A nanobody against clostridial IF-3

The target was translation initiation factor IF-3 from Clostridium, possibly a single domain of it: MKSKLITQKKFLVDGDKVKITVRFRGREIENSHVGRKILDHFVEKLGDVYIVEKPARQEGRNMIMILAPKRA

The starting nanobody, numbered sequentially along its chain, was: QVQLVESGGGLVQAGGSLRLSCGASGTISNINITGWYRQASGKQRELVASIFRGGRTNYADSVKGRFTISRDNAKNTVYLQMNSLKPEDTAVYYCKALSFRIDDLSEYWGQGTQVTVSS

Predicted starting complex, target first:
Amino acid sequence: MKSKLITQKKFLVDGDKVKITVRFRGREIENSHVGRKILDHFVEKLGDVYIVEKPARQEGRNMIMILAPKRA
Amino acid sequence: QVQLVESGGGLVQAGGSLRLSCGASGTISNINITGWYRQASGKQRELVASIFRGGRTNYADSVKGRFTISRDNAKNTVYLQMNSLKPEDTAVYYCKALSFRIDDLSEYWGQGTQVTVSS
């Protein structure tokens, strides 16, 4: 039976940009695809007003993405 | 339970103007973006204009130069000034607010207001 890992997400607003951090708990090295799926969901959900400035990048126990306003 | 409320829709002749308002029924903390969307009969809902907390605005190409989004912080109200209206602007107009909190993203929608532009 697979253990349930608690994955947390955090939003940090800096001016018009938003940093989305997915933090993995426990042994989540094999779950980088879960973090990417979570971030891809936000890219789709927010894509009408934001564009990806910095793509998802894993940094230790965090996967971090930065969105910036979509230019018209 | 906080809801957005649109007002200002109606029937107008081509070339005319309308101003839509979007307010909230209560307090929404940390609104980062408010946008106006429209859905014409038989079409998908589309973003028309957006305003960021910092004041940056964006517009769909089809409305650029004719529509202006603005915010009155004292009234917590976002407006869409629609000038030089065309029959193609006929749609139900919705406002949407996004709130980014530390561990939460909340979407708030209005119920919509009809705008009809006659020839």
């Amino acid at each position: 039976m697979k253990s349930k890992l608690i994955t947390q997400k955090k939003f940090l607003v800096d001016g018009d940009k938003v940093k989305i951090t997915v933090r993995f708990r426990g042994r989540e090295i094999e779950n980088s695809h879960v973090g990417r799926k979570i971030l891809d969901h936000f890219v789709e959900k927010l894509g009408d007003v934001y564009i990806v400035e910095k793509p998802a990048r894993q940094e230790g126990r965090n996967m971090i993405m930065i969105l910036a306003p979509k230019r018209a | 339970q906080v809801q957005l409320v649109e007002s200002g829709g109606g029937l107008v002749q081509a070339g005319g103007s309308l101003r839509l308002s979007c307010g909230a029924s209560g307090t929404i903390s940390n609104i980062n973006i408010t946008g106006w969307y429209r859905q014409a009969s038989g079409k998908q809902r589309e973003l028309v204009a957006s305003i960021f907390r910092g004041g940056r605005t964006n517009y769909a190409d089809s409305v650029k130069g004719r529509f202006t989004i603005s915010r009155d912080n004292a009234k917590n109200t976002v407006y869409l000034q629609m000038n030089s209206l065309k029959p193609e602007d006929t749609a139900v107009y919705y406002c949407k607010a996004l709130s980014f909190r530390i561990d939460d993203l909340s979407e708030y929608w209005g119920q919509g207001t009809q705008v009809t532009v006659s020839s």

All structures and effects on binding described here came from computational prediction, not from laboratory measurement.

The first candidate carried I102Y and E107W in CDR3, and the predicted verdict was destabilizing for binding. Binder residue 102 traded a backbone hydrogen bond with target F11 for a hydrogen bond to target Q8. Tryptophan at 107 still lay against target K45 but could not form glutamate's salt bridge. Either loss could have mattered, and the starting design remained the incumbent.

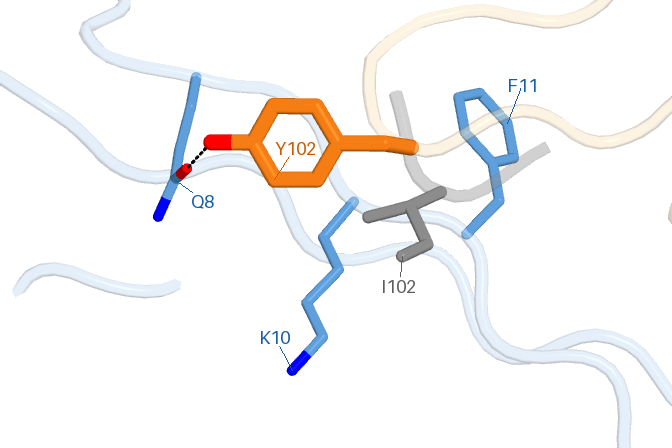
I102Y is shown with target Q8, K10 and F11, the old side chain in gray, the new in orange and the target residues in blue. Each close-up shows one of several predicted models, with close polar atoms joined by dashes; some don't hold up in repeat predictions, and the text doesn't count them.

With F100Q and D104N, the binder's modelled hold on the target loosened. Binder F100 had nestled among target F11, V13, V18, L46 and Y50, whereas polar glutamine reached only F11, probably leaving this hydrophobic patch poorly covered. Binder N104 merely grazed the target. CDR2 gained contacts, but binder I33 left target V49 and Y50, and the backbone bond at 102 disappeared.

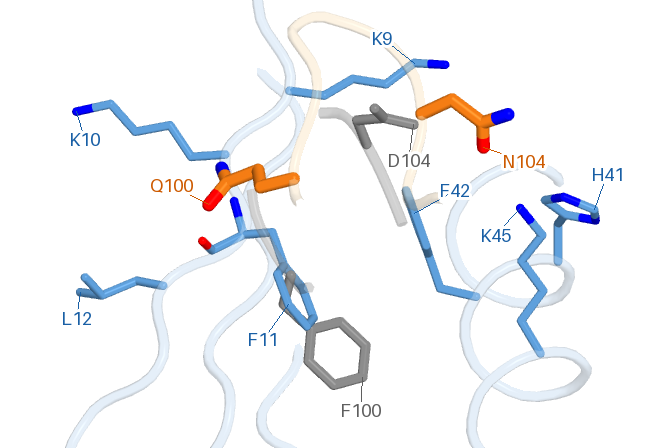
F100Q and D104N are shown near target F11, F42 and K45, with the old binder laid onto the new pose.

Upon substitution of D104A and L105M, the complex was predicted to form more readily, and this candidate became the incumbent. Methionine met the same target residues as leucine had, F11, F42, K45 and L46, while position 104 still only brushed F11. The contacts did not explain the gain, although a flexible methionine or the removal of a charge beside a hydrophobic surface might have helped.

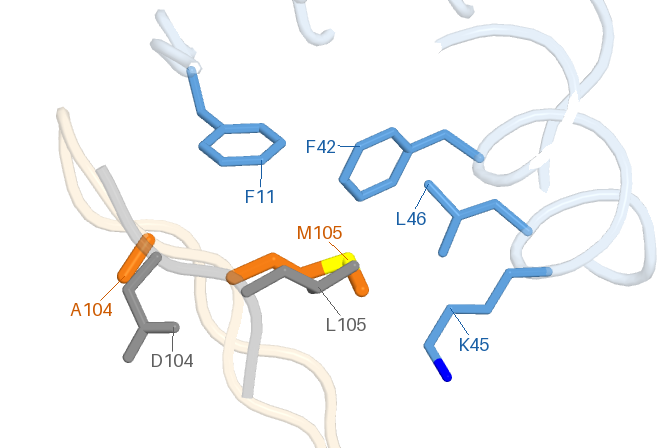
L105M and D104A are shown with target F11, F42, K45 and L46.

Following R56K and F100Y, the modelled complex was less stable. Lysine preserved the CDR2 contact with target P69, and tyrosine retained the ring's packing while adding a hydrogen bond to target Y50. The hydroxyl may have cost more to bury than its bond repaid, but R56K could also have been responsible.

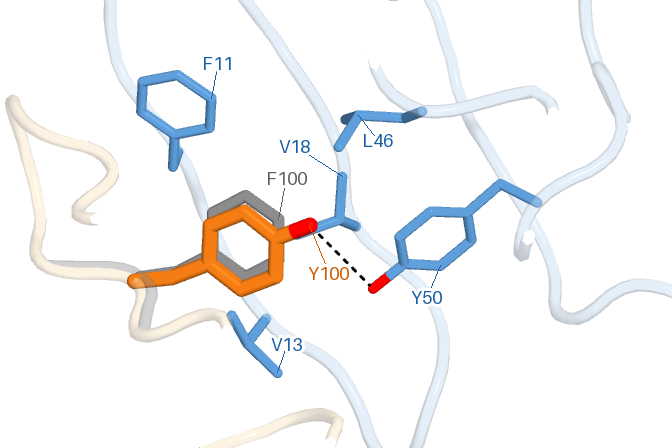
F100Y is shown with target F11, V13, V18, L46 and Y50.

For F52R with L98S, the predicted verdict was strongly destabilizing, and no reliable binding arrangement emerged. In CDR2, F52 had rested against target D16, V49, Y50 and P69, and in CDR3, L98 had touched target L46. Making both hydrophobic side chains polar plausibly removed too much packing.

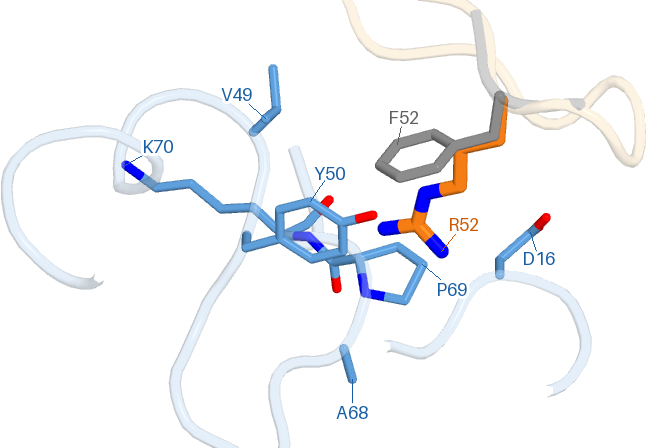
F52R is shown with target D16, V49, Y50 and P69, the variant laid onto the earlier design's pose.

With F52Y and G54S, the predicted hold tightened, and both substitutions passed into the incumbent. Tyrosine kept an aromatic ring against target D16 and P69 and added hydrogen bonds to the target backbone at V49 and K70. Serine retained glycine's backbone bond to D16 and gave that residue a side-chain partner as well. Both hydroxyls seemed well placed, though their contributions could not be separated.

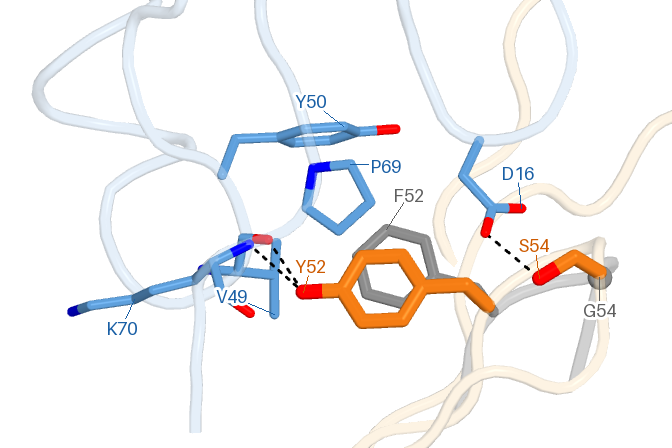
F52Y and G54S are shown with target D16, V49, Y50, P69 and K70.

Upon introducing Y52P and A104V, the complex was predicted to form far less readily, with no dependable pose. Proline lacked the ring and hydroxyl that had engaged target D16, V49, P69 and K70, and may have distorted the CDR2 backbone. Since binder A104 had hardly met the target, position 52 was the likelier cause.

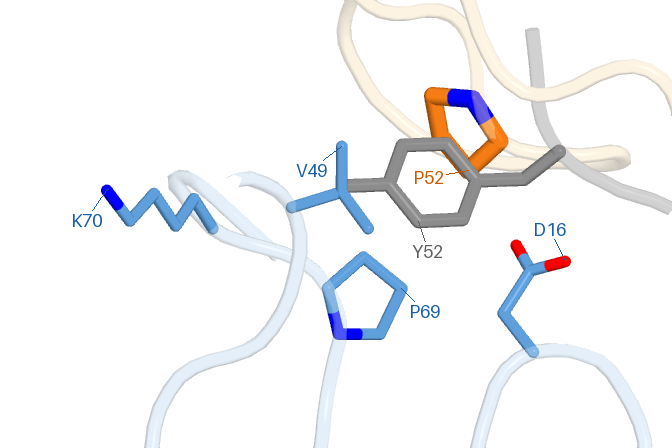
Y52P is shown with target D16, V49, P69 and K70.

Following Y52R and R101K, the computed complex was less stable. Arginine still lay against target D16 and P69 and bonded to the K70 backbone, but missed the bond to V49. Nearby, binder R56 and N58 lost contacts with that loop, though binder K96 gained a salt bridge to target D48. Position 101 remained peripheral. Because arginine at 52 allowed a pose here, L98S may have contributed to the earlier collapse.

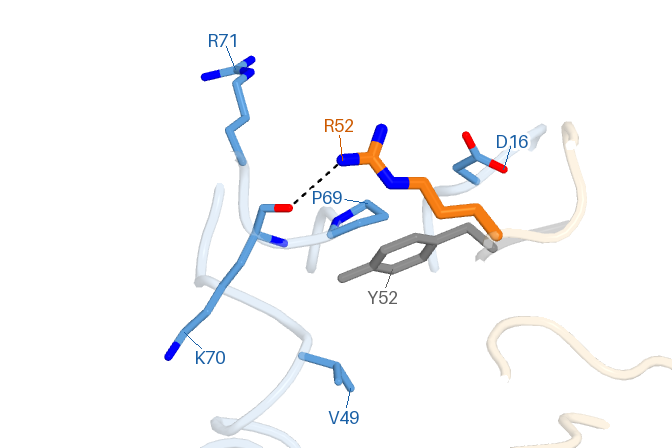
Y52R is shown with target D16, V49, P69, K70 and R71.

For Y52N with A104M, the predicted verdict was strongly destabilizing, and the binder found no convincing placement. Asparagine could donate hydrogen bonds but was probably too short to cover target P69 and reach the backbone as tyrosine had. Crowding by methionine at 104, near target F11, could not be excluded.

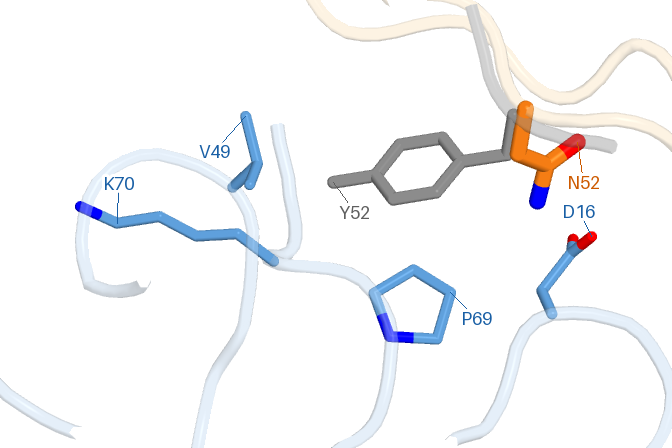
Y52N is shown with target D16, V49, P69 and K70, the variant laid onto the earlier design's pose.

With F100Q and I102L, the modelled hold loosened greatly. Glutamine again kept only target F11 from the hydrophobic patch, and binder I33 again left target V49 and Y50. Leucine at 102 just skimmed target K9, losing isoleucine's packing against K10 and L12 and its backbone bond to F11. The repeated pattern suggested that F100 helped seat the neighboring binder residues.

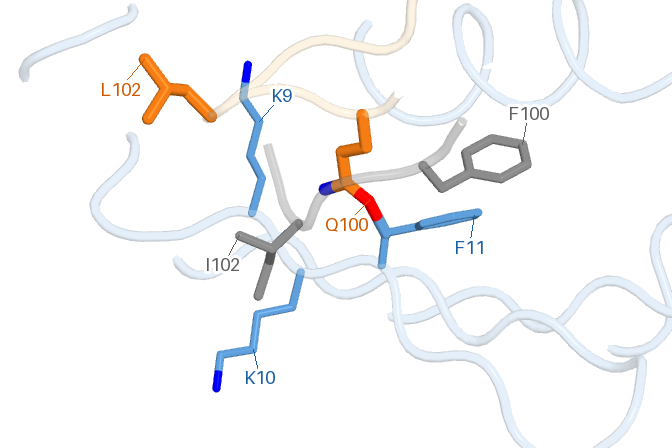
F100Q and I102L are shown with target K9, K10 and F11, the old binder laid onto the new pose.

Upon substitution of I33V and L98I, the complex was expected to form more readily, and the pair was carried forward. In CDR1, valine kept the contacts with target V49 and Y50, while isoleucine at 98 stayed against target L46. Binder R56 no longer sat close to the like-charged target R71. Reduced repulsion or a subtly better hydrophobic fit may have helped, but the contacts offered no firm explanation.

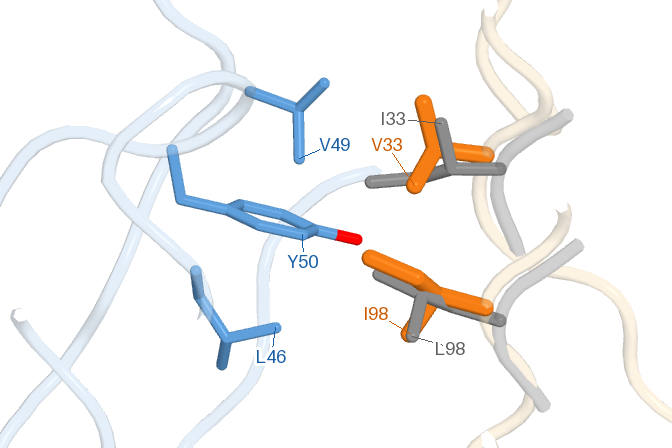
I33V and L98I are shown with target L46, V49 and Y50.

Following R53D and D103E, the predicted complex was far less stable and had no trustworthy pose. Binder R53 had bonded through its backbone to target D16, so aspartate there may have brought two negative charges together. Binder D103 had only grazed target K9 and F11, making its conservative replacement the less obvious cause.

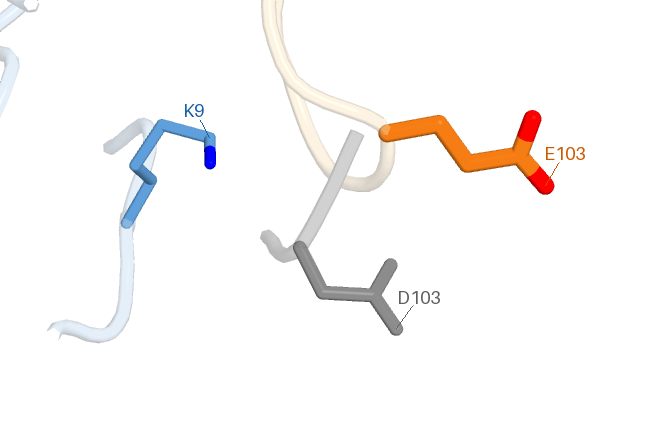
D103E is shown with target K9, the variant laid onto the earlier design's pose.

For R53Q with R101Y, the predicted verdict was strongly destabilizing. The binder adopted a different pose, with Q53 against target K17 and K19 instead of bonding to D16, and Y101 against target T21 and R23 instead of brushing F11. Both candidates lacking R53 had lost the pose, hinting that its positive charge mattered near D16, though each carried a second substitution.

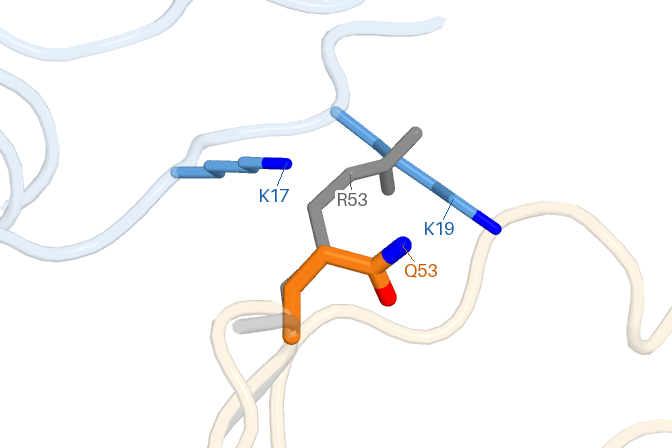
R53Q is shown with target K17 and K19, the old binder laid onto the new pose.

With F100L and A104P, the computed hold loosened. Leucine covered most of the hydrophobic patch but missed target V13, and proline made no lasting contact. Binder I102 lost its backbone bond to target F11, and binder M105 also left that residue. Either the smaller side chain or a proline-constrained CDR3 could have explained this.

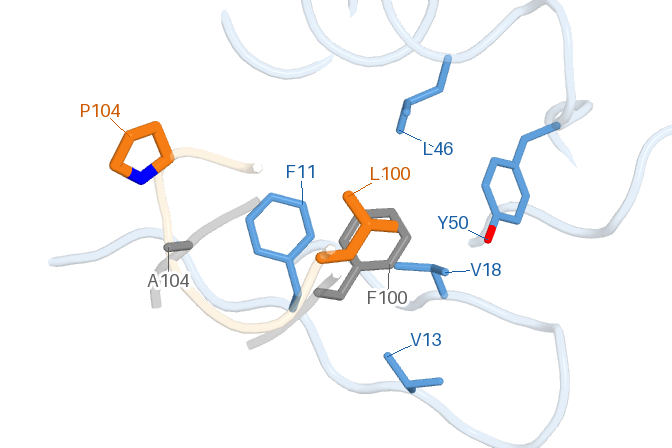
F100L and A104P are shown with target F11, V13, V18, L46 and Y50.

Upon introducing R56Y and N58A, the complex was predicted to form about as readily, so the incumbent stayed. Tyrosine took over the packing against target P69, while alanine gave up asparagine's hydrogen bonds to the target backbone at K70 and A72. At target D48, a salt bridge from binder K96 appeared and packing by binder L47 vanished. Either this edge was tolerant or gains offset losses.

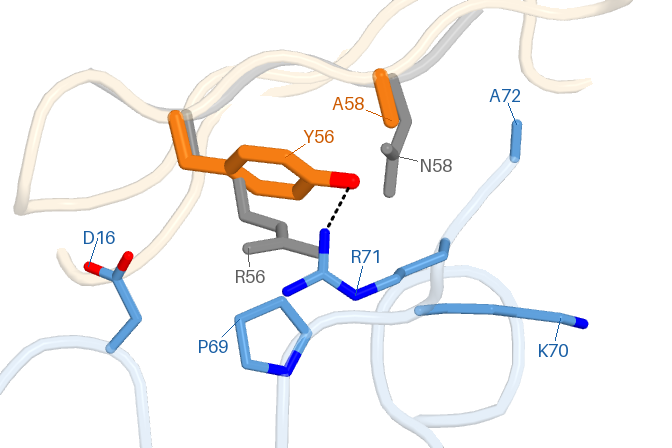
R56Y and N58A are shown with target D16, P69, K70, R71 and A72.

Following N32D and I102A, the modelled complex was about equally stable, and neither substitution was kept. Aspartate still touched target V13. Alanine lost the packing against target L12 but preserved the backbone bond to F11, suggesting that this bond mattered more than side-chain bulk at 102.

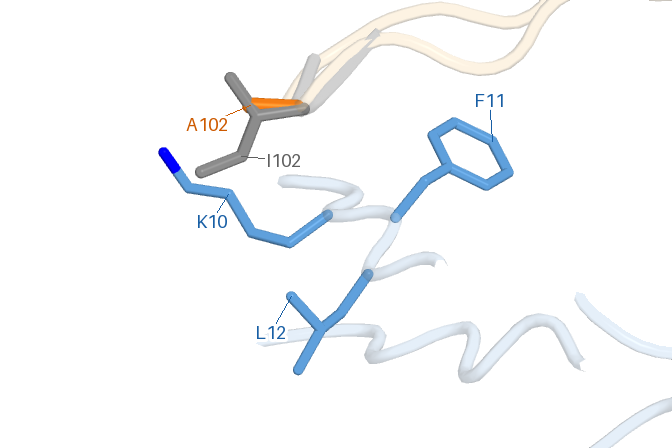
I102A is shown with target K10, F11 and L12.

The best design combined I33V, F52Y, G54S, L98I, D104A and L105M. Its modelled interface was confident, and it was predicted to bind far better than the starting nanobody: QVQLVESGGGLVQAGGSLRLSCGASGTISNINVTGWYRQASGKQRELVASIYRSGRTNYADSVKGRFTISRDNAKNTVYLQMNSLKPEDTAVYYCKAISFRIDAMSEYWGQGTQVTVSS

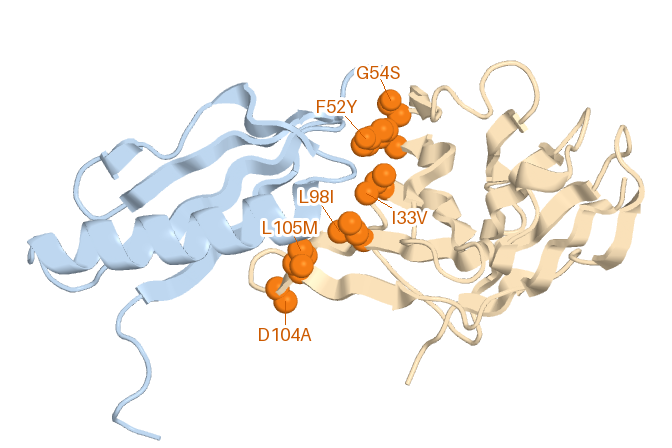
The whole final complex is shown with the target in pale blue, the binder in pale orange and the side chains that differ from the start as orange spheres.

The predictions favored hydrophobic coverage of this target with well-placed hydrogen bonds alongside. The preferred binder had phenylalanine at 100 against target F11, V13, V18, L46 and Y50, supported by methionine at 105 and branched hydrophobic residues at 33 and 98. It used tyrosine at 52 to cover target P69 and bond to the V49 and K70 backbone, with arginine at 53 and serine at 54 beside target D16. It also retained the backbone bond from 102 to target F11, the salt bridge from E107 to target K45, and the hydrogen bond from framework Y37 to target D48, which no substitution probed.

Binder positions 32, 56 and 58 appeared more forgiving, as did 102 while its backbone bond survived. Because substitutions came in pairs, individual preferences remained inferences, but the predictions argued against polar or smaller side chains at 100, nonaromatic residues at 52, serine at 98, loss of the positive charge at 53, and changes that pulled CDR3 away from target F11.